# Tuning an antibody against an Aspergillus cold-shock domain

The target is a CSD (cold-shock domain) protein from Aspergillus. The binding site is mostly a face of beta strands, rich in aromatic side chains and edged by loops. The binder is an antibody Fv with heavy (HC) and light (LC) variable domains. Every structure and outcome here is a model's prediction, untested by experiment.

Target sequence: MPQGVVVFFDPQGYGVISQDSSEQKFPFYGTDIVVGEDEEPSFPHPTTKVQFEVEEQDGQKLAVKIKFIN

Starting antibody: VH: EVQLVESGGGLVQPGGSLRLSCAASGFDLRFYIIHWVRQAPGKGLEWVAATLASRGITTYADSVKGRFTISADTSKNTAYLQMNSLRAEDTAVYYCARGEILDEAAMDYWGQGTLVTVSS VL: DIQMTQSPSSLSASVGDRVTITCRASQSIYDVLAWYQQKPGKAPKLLIYSASTLQSGVPSRFSGSRSGTDFTLTISSLQPEDFATYYCQQTHNGYTFGQGTKVEIK

A model of the two together, with the target as the first chain:
């Protein structure tokens, strides 16, 4: 499972994750953040640590199934 | 090769309406943030509106909410700004600009601008 | 809303001078700040994004830095073509521009 950090997030629901091992950057959308049943949704911010998967949609690689870690 | 071309500016009376167009070429408009930014004569830059067509996201400056509508026709690779209930303070050159999510929506390409004059 | 306060409003400098323009955010915007150059009668041009990342094709005499909510654009050796107005812009929450700094060549 790739891990990285959020480097940008716009409250309108889009952002950027930088993967720890490669420093490759992926766009992501707020709707792809996984929130536990009993958790309040929260905005990620720059420096938020995440675990994620990479999917290709419409020829673009996106970070999906994003889970906050630590 | 990346280009943005605005059109539709002109003279309009207060209370009137005008529709601006932003024709994009060299990239797929769906996957970029398209902004409208205006500049009144002799004044600074003022952001007006933004859209990310692939996600249906739109945002507006408080000064134009309820009067202006940003939209896109992805089949024509063109964004629009519908301006209603125009006021003298809306007089400005209107630019469209492109931003990439990966570059924090910073505006890397701009059109040439189109002048909107709101006057009796 | 996040306000961006630019200083100075204008300055005059000689070719070869080091020029510093500052922009202060009313709250934390992390590194999510861009700088633009605009010459009279033309559209703005992106110089820097993410506070310090130089846009492709921009001369290396331009640099950006951050200290907390204070951001600085530096021109290390002013050239005649650098006569322009400079704007900062935050893109962290909304897309607010500073009011601009006019740089005049003596």
């Amino acid at each position: 499972m790739p891990q990285g950090v959020v480097v940008f997030f716009d409250p309108q629901g889009y952002g950027v994750i930088s993967q720890d091992s490669s420093e490759q950057k992926f766009p992501f959308y707020g709707t792809d953040i996984v929130v536990g049943e009993d958790e309040e949704p929260s905005f990620p911010h720059p420096t938020t640590k995440v675990q994620f998967e990479v999917e290709e949609q419409d020829g673009q690689k996106l970070a999906v199934k994003i889970k906050f870690i630590n | 090769e990346v280009q943005l071309v605005e059109s539709g500016g002109g003279l309009v009376q207060p209370g009137g309406s005008l529709r601006l167009s932003c024709a994009a070429s060299g990239f797929d408009l769906r996957f970029y943030i398209i902004h409208w930014v205006r500049q009144a004569p002799g004044k600074g830059l003022e952001w007006v509106a933004a859209t990310l067509a692939s996600r249906g996201i739109t945002t507006y400056a408080d000064s134009v909410k309820g009067r202006f509508t940003i939209s896109a026709d992805t089949s024509k690779n063109t964004a629009y700004l519908q301006m209603n209930s125009l006021r003298a303070e809306d007089t400005a050159v209107y630019y469209c600009a492109r931003g990439e999510i990966l570059d924090e929506a910073a505006m890397d390409y701009w059109g040439q601008g189109t002048l909107v004059t709101v006057s009796s | 809303d996040i306000q961006m306060t630019q200083s100075p409003s204008s300055l005059s400098a000689s070719v070869g001078d080091r020029v510093t323009i500052t922009c202060r955010a009313s709250q934390s915007i992390y590194d999510v700040l861009a700088w633009y150059q605009q010459k009279p009668g033309k559209a703005p041009k992106l110089l820097i994004y993410s506070a310090s990342t130089l846009q492709s094709g921009v001369p290396s005499r331009f640099s950006g830095s951050r200290s907390g909510t204070d951001f600085t654009l530096t021109i290390s050796s002013l050239q005649p073509e650098d006569f322009a107005t400079y704007y900062c812009q935050q893109t962290h929450n909304g897309y607010t521009f500073g009011q601009g700094t006019k740089v005049e060549i003596k």

Numbering runs sequentially along each chain, without an antibody scheme. Antibody residues carry HC or LC, and unlabelled residues are the target's.

At the outset, HC I33, HC L52 and HC I101 gather around the target's Y14, while HC L102 lies against V16, K25, F26 and P27. The LC reaches F8, P11 and the H45–P46 loop. Each trial mutates the best design so far, called the parent sequence, and is compared with it.

## Trial 1

The mutations are HC F31->S/HC S54->P/HC T58->S/LC Y95->W. The old HC residues only graze the target, but LC Y95 hydrogen-bonds to D10 and Y14.

The set is predicted to impair binding severely, and no reliable pose emerges. Losing the tyrosine hydroxyl could matter, as could proline's constraint on CDR-H2, but the effects cannot be separated.

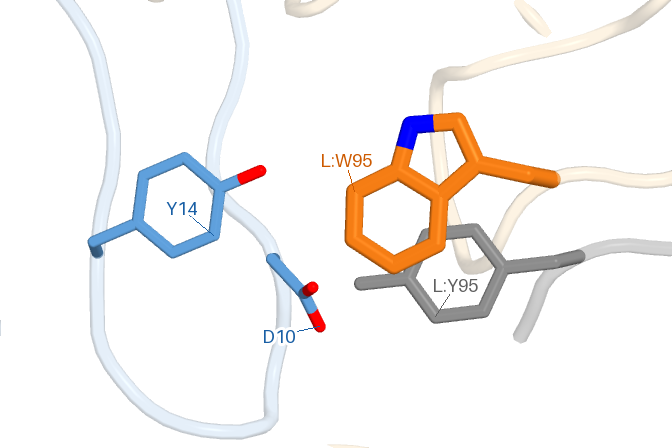
LC Y95->W near D10 and Y14, with the old side chain gray, the new one orange and target residues blue. The close-ups each come from a single predicted structure, whose polar contacts are dashed; some don't hold up in repeat predictions, and the text doesn't count them.

## Trial 2

HC L52->Y enlarges a CDR-H2 residue that rests against Y14.

It underperforms in silico. The tyrosine keeps Y14 and adds packing and a hydrogen bond with Y29. Elsewhere, LC Y30 gains T47 and LC S50 hydrogen-bonds to K25, while HC T59 loses Q12. The ring may nudge the antibody into a poorer fit despite these additions.

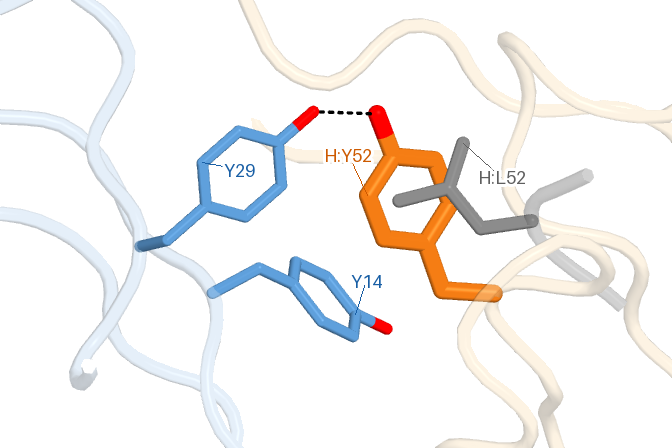
HC L52->Y with Y14 and Y29.

## Trial 3

LC Y30->V replaces the CDR-L1 ring lying against H45 and P46.

This is expected to hurt, and the model cannot place the variant with confidence. Valine is probably too short to cover that loop.

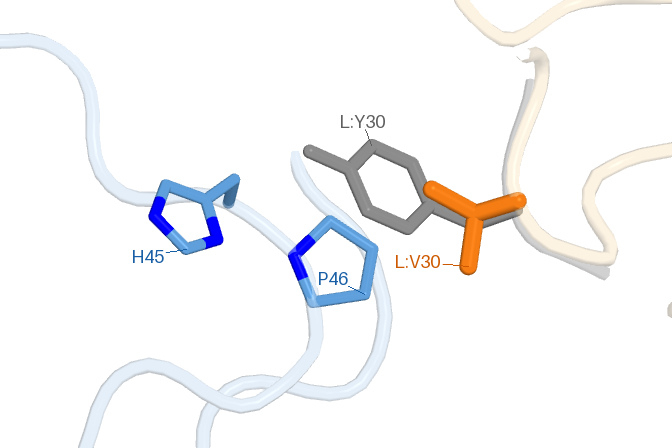
LC Y30->V, overlaid on the parent pose, beside H45 and P46.

## Trial 4

HC T58->S/HC T59->E/HC L102->I/LC Y30->S spans three loops. HC T58 brushes Q12 and HC T59 sits against it, HC L102 covers V16 and K25–P27, and LC Y30 meets H45 and P46.

The variant is far less likely to bind, by the model, and has no dependable pose. Removing the LC ring is one suspect, and isoleucine's earlier branch may fit the leucine's patch poorly.

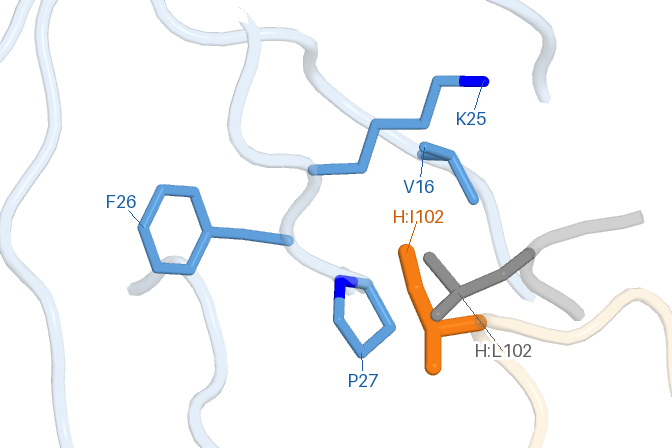
HC L102->I with V16, K25, F26 and P27.

## Trial 5

HC R55->L swaps out a CDR-H2 arginine that leans on Y29 and hydrogen-bonds to T31.

A large loss is predicted for binding, with the pose left uncertain. Arginine can lay its flat, charged tip against an aromatic ring while donating hydrogen bonds. Leucine may lack the necessary reach and polarity.

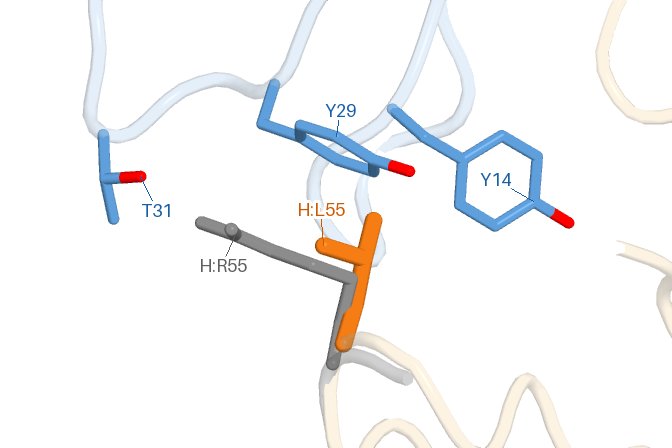
HC R55->L, overlaid on the parent pose, near Y14, Y29 and T31.

## Trial 6

In HC F31->Y/HC A105->D/LC H92->S/LC N93->H, the main existing contact is LC N93 against P11. HC F31 skims D58 and Q60, HC A105 skims Y14, and LC H92 skims F9–P11.

The combination underperforms badly in silico and yields no trustworthy pose. A charge beside Y14 could be costly, though the CDR-L3 mutations might equally be responsible.

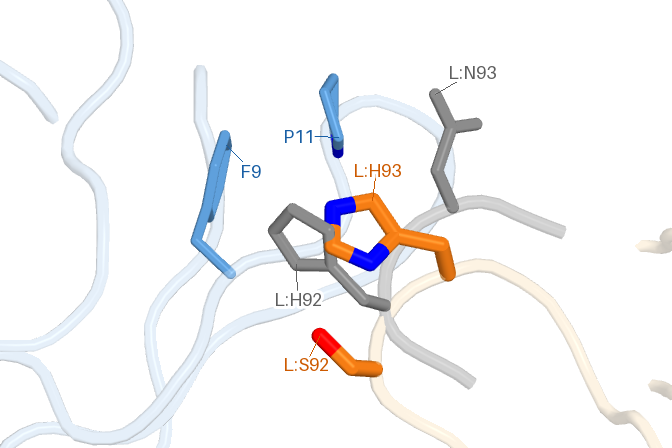
LC H92->S/LC N93->H near F9 and P11.

## Trial 7

HC R55->F puts a ring in place of the arginine contacting Y29 and T31.

It is expected to hurt greatly, and no convincing complex forms in the model. Phenylalanine could in principle stack with Y29, but a flat surface alone does not seem to replace arginine.

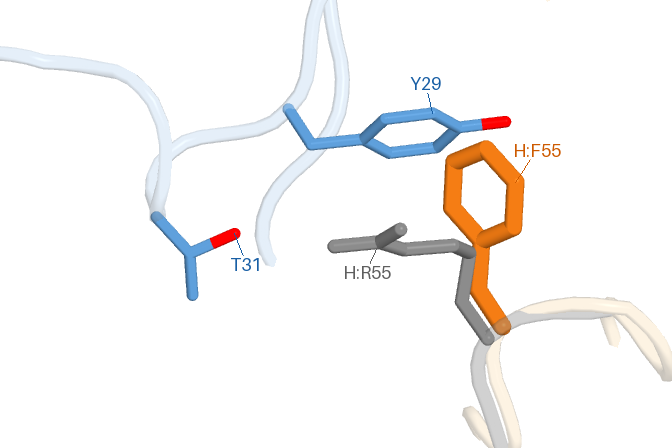
HC R55->F, overlaid on the parent pose, with Y29 and T31.

## Trial 8

HC L52->N/HC T59->H/HC I101->V/HC L102->R alters the middle of the interface. HC L52 touches Y14, HC T59 touches Q12, and the CDR-H3 pair covers Y14–V16, K25–P27 and Y29.

Binding is predicted to be sharply impaired, with no settled pose. The set strips away hydrophobic surface and puts a positive charge near K25, either of which could contribute.

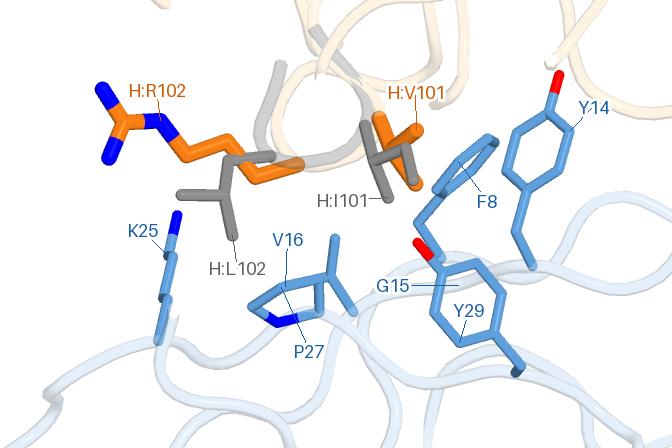
HC I101->V/HC L102->R, overlaid on the parent pose, among residues including Y14, V16, K25 and P27.

## Trial 9

HC R55->I offers a compact, branched side chain where arginine meets Y29 and T31.

By the model, this variant is much less likely to bind, and its placement is unresolved. With leucine and phenylalanine faring similarly, the position appears to need length, polarity or charge.

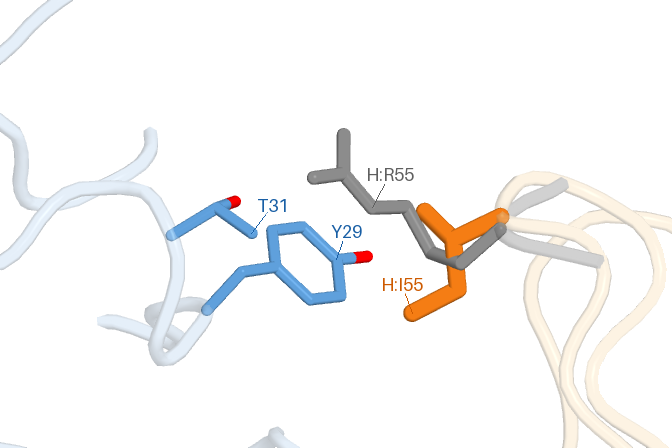
HC R55->I, overlaid on the parent pose, with Y29 and T31.

## Trial 10

LC Y30->L trades the ring against H45 and P46 for an aliphatic side chain longer than valine.

The mutation is predicted to impair binding. Leucine settles against V7 and T47 instead, suggesting that hydrophobic contact nearby does not make up for a broad ring against proline.

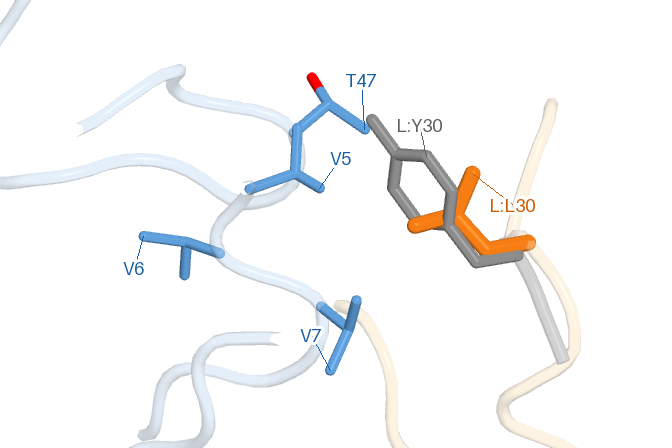
LC Y30->L near V5–V7 and T47, with the parent overlaid on the new pose.

## Trial 11

HC Y32->D changes a CDR-H1 residue with no lasting target contact.

It outperforms the parent sequence in silico and is carried forward. Aspartate makes no lasting contact either, and HC I101 loses its touch on G15. The contacts do not explain the gain, which might come from loop shape or electrostatics.

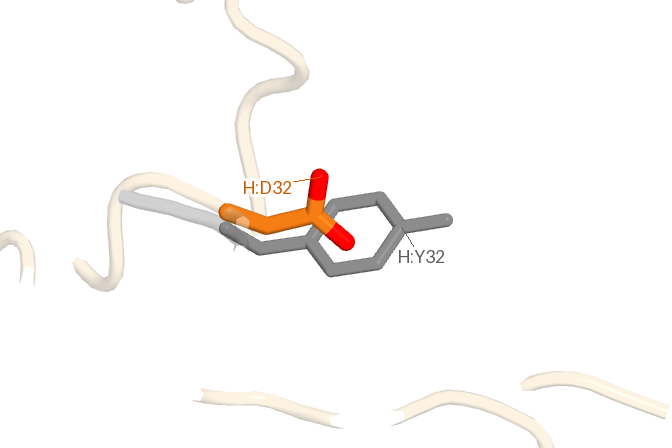
HC Y32->D, with no target residue close enough to be drawn.

## Trial 12

LC Y30->V is now tried alongside HC D32. The tyrosine still lies against H45 and P46.

Here it is expected to hurt a great deal. Valine only just reaches P46, supporting the idea that this loop needs a larger partner.

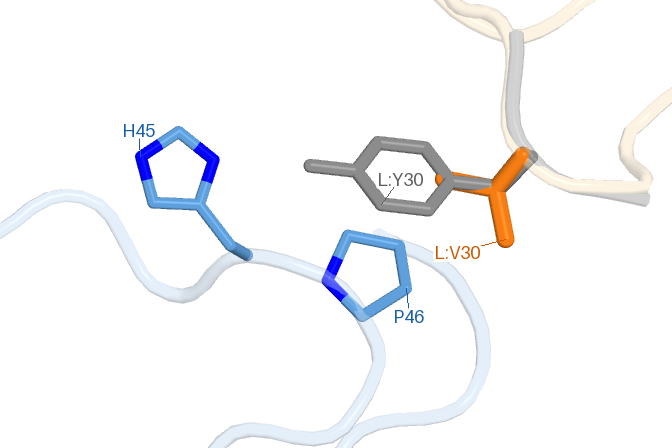
LC Y30->V beside H45 and P46.

## Trial 13

LC V32->N puts a polar amide in place of a CDR-L1 valine resting on F8.

This is predicted to improve binding substantially, and it joins the parent sequence. Asparagine hydrogen-bonds to the backbone of V7, while HC I57 gains Y14 and HC F31 loses D58. Satisfying an exposed backbone group probably anchors the LC more precisely than valine's packing does.

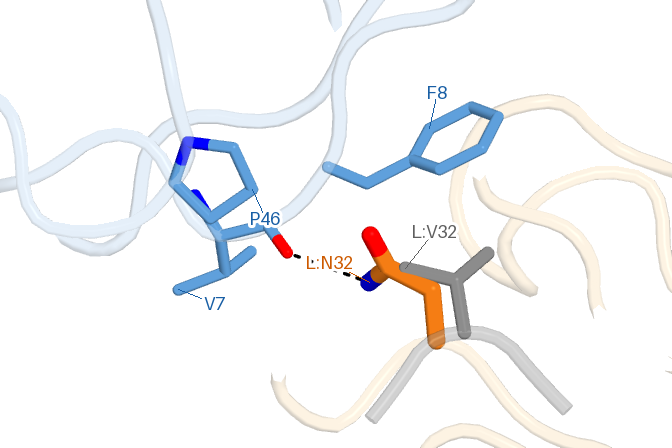
LC V32->N with V7, F8 and P46.

## Trial 14

HC I33->L/HC E100->R/HC A105->G/LC N32->V includes a return to valine at the residue bonded to V7. HC I33 contacts Y14, HC A105 grazes F8 and Y14, and HC E100 has no stable contact.

The variant is less likely to bind, by the model. HC L33 keeps Y14, HC R100 and HC G105 make no stable contact, and HC F31 gains D58 and Q60. LC V32 returns to F8 without the backbone bond, a likely cost given trial 13.

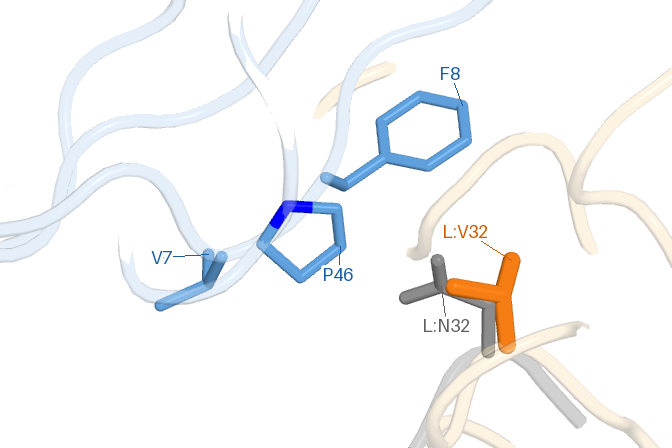
LC N32->V with V7, F8 and P46.

## Trial 15

HC T59->L/HC I101->F/HC L102->F/HC E104->V makes the interface more hydrophobic. HC T59 meets Q12, HC E104 meets F8, and the two aliphatic residues cover the patch around Y14 and P27.

The set falls far below the parent sequence in silico, with no credible pose. Neighboring phenylalanines may crowd the strand face, although the other mutations could share the blame.

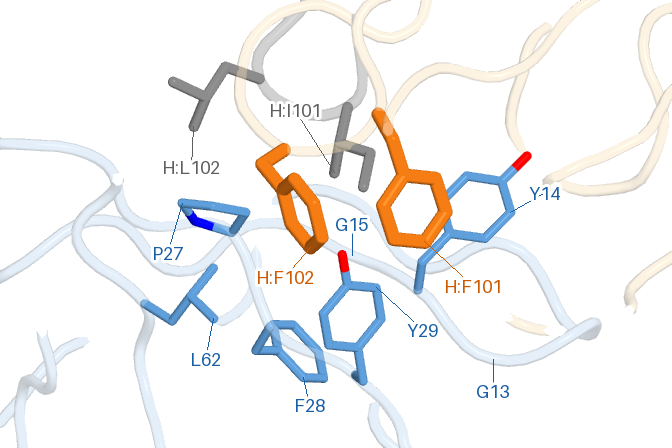
HC I101->F/HC L102->F, overlaid on the parent pose, near residues including Y14, P27, F28 and Y29.

## Trial 16

HC I33->G removes a CDR-H1 side chain that presses on Y14.

The model predicts severely impaired binding and finds no firm pose. Glycine likely leaves a gap beside the ring and may also loosen the antibody's backbone.

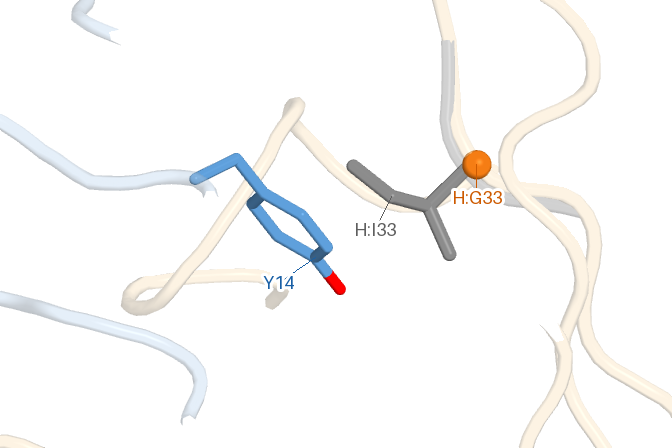
HC I33->G, overlaid on the parent pose, beside Y14.

## Trial 17

HC I33->V/HC L52->I/LC Y30->S/LC T91->I changes both chains. The HC pair contacts Y14, LC Y30 now rests on P46 and T47, and LC T91 brushes F8.

Together they are expected to hurt considerably, and the pose is again unreliable. Losing LC Y30 fits the earlier pattern, but reshaping the packing around Y14 may add to the damage.

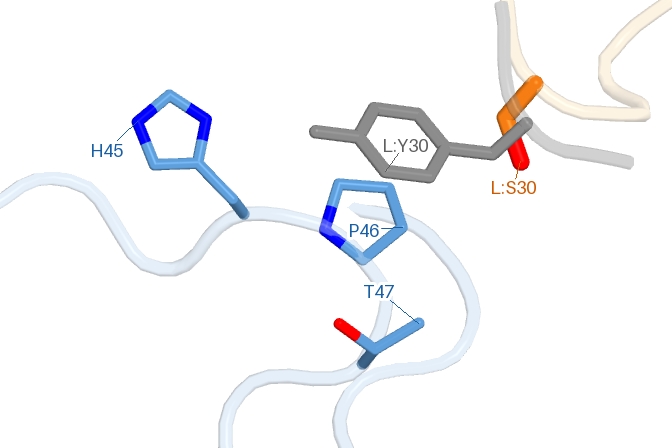
LC Y30->S with H45, P46 and T47.

## Trial 18

HC D28->S/HC E100->I/HC D103->K/LC N93->D replaces three acidic residues that make no persistent contact, plus the asparagine against P11.

The set is predicted to improve binding and is kept. LC D93 stays on P11, and the new HC residues still make no persistent contact. HC F31 regains D58, while HC I101 loses Y29 and HC R55 loses its bond to T31. Less negative charge may suit this acidic target, but no single mutation can take the credit.

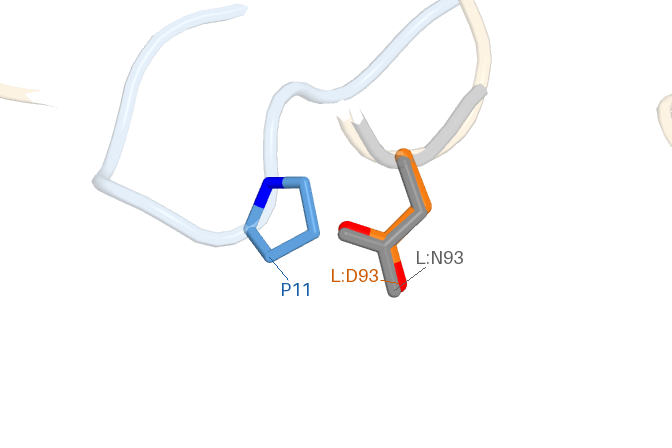
LC N93->D beside P11.

## The resulting design

The best design comes from trial 18 and carries HC D28->S/HC Y32->D/HC E100->I/HC D103->K/LC V32->N/LC N93->D. It far outperforms the start in silico, with a confidently modelled interface that also includes a salt bridge from HC R30 to D58.

Final antibody: VH: EVQLVESGGGLVQPGGSLRLSCAASGFSLRFDIIHWVRQAPGKGLEWVAATLASRGITTYADSVKGRFTISADTSKNTAYLQMNSLRAEDTAVYYCARGIILKEAAMDYWGQGTLVTVSS VL: DIQMTQSPSSLSASVGDRVTITCRASQSIYDNLAWYQQKPGKAPKLLIYSASTLQSGVPSRFSGSRSGTDFTLTISSLQPEDFATYYCQQTHDGYTFGQGTKVEIK

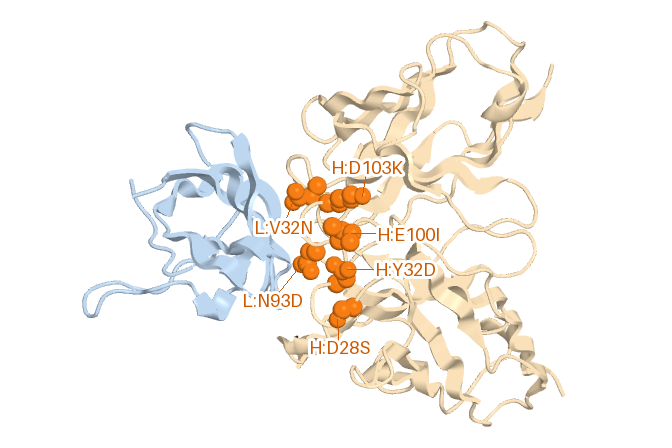
The final complex, with the target pale blue, the antibody pale orange and side chains that differ from the start as orange spheres.

## What this target wants

The predictions favor snug aliphatic packing on the strand face: HC I33, HC L52, HC I57 and HC I101 around Y14, and HC L102 across V16 and K25–P27. Glycine at HC 33 and tyrosine at HC 52 both fare worse. Evidence for HC I101 and HC L102 comes only from contacts and combined mutations.

Around that core, the model prefers a tyrosine ring at LC 30 against P46 and asparagine at LC 32 to bond with the V7 backbone, the largest predicted gain. LC Y95 keeps its hydrogen bonds to D10 and Y14, though it is never changed alone. HC 55 favors arginine against Y29, and since the best design lacks the T31 bond, that bond is probably not the whole reason.

The predictions argue against hydrophobic replacements for HC R55, smaller side chains at LC 30 and wholesale changes to the core. Positions without direct contact, such as HC 32, are worth exploring, while extra contacts alone do not guarantee better predicted binding.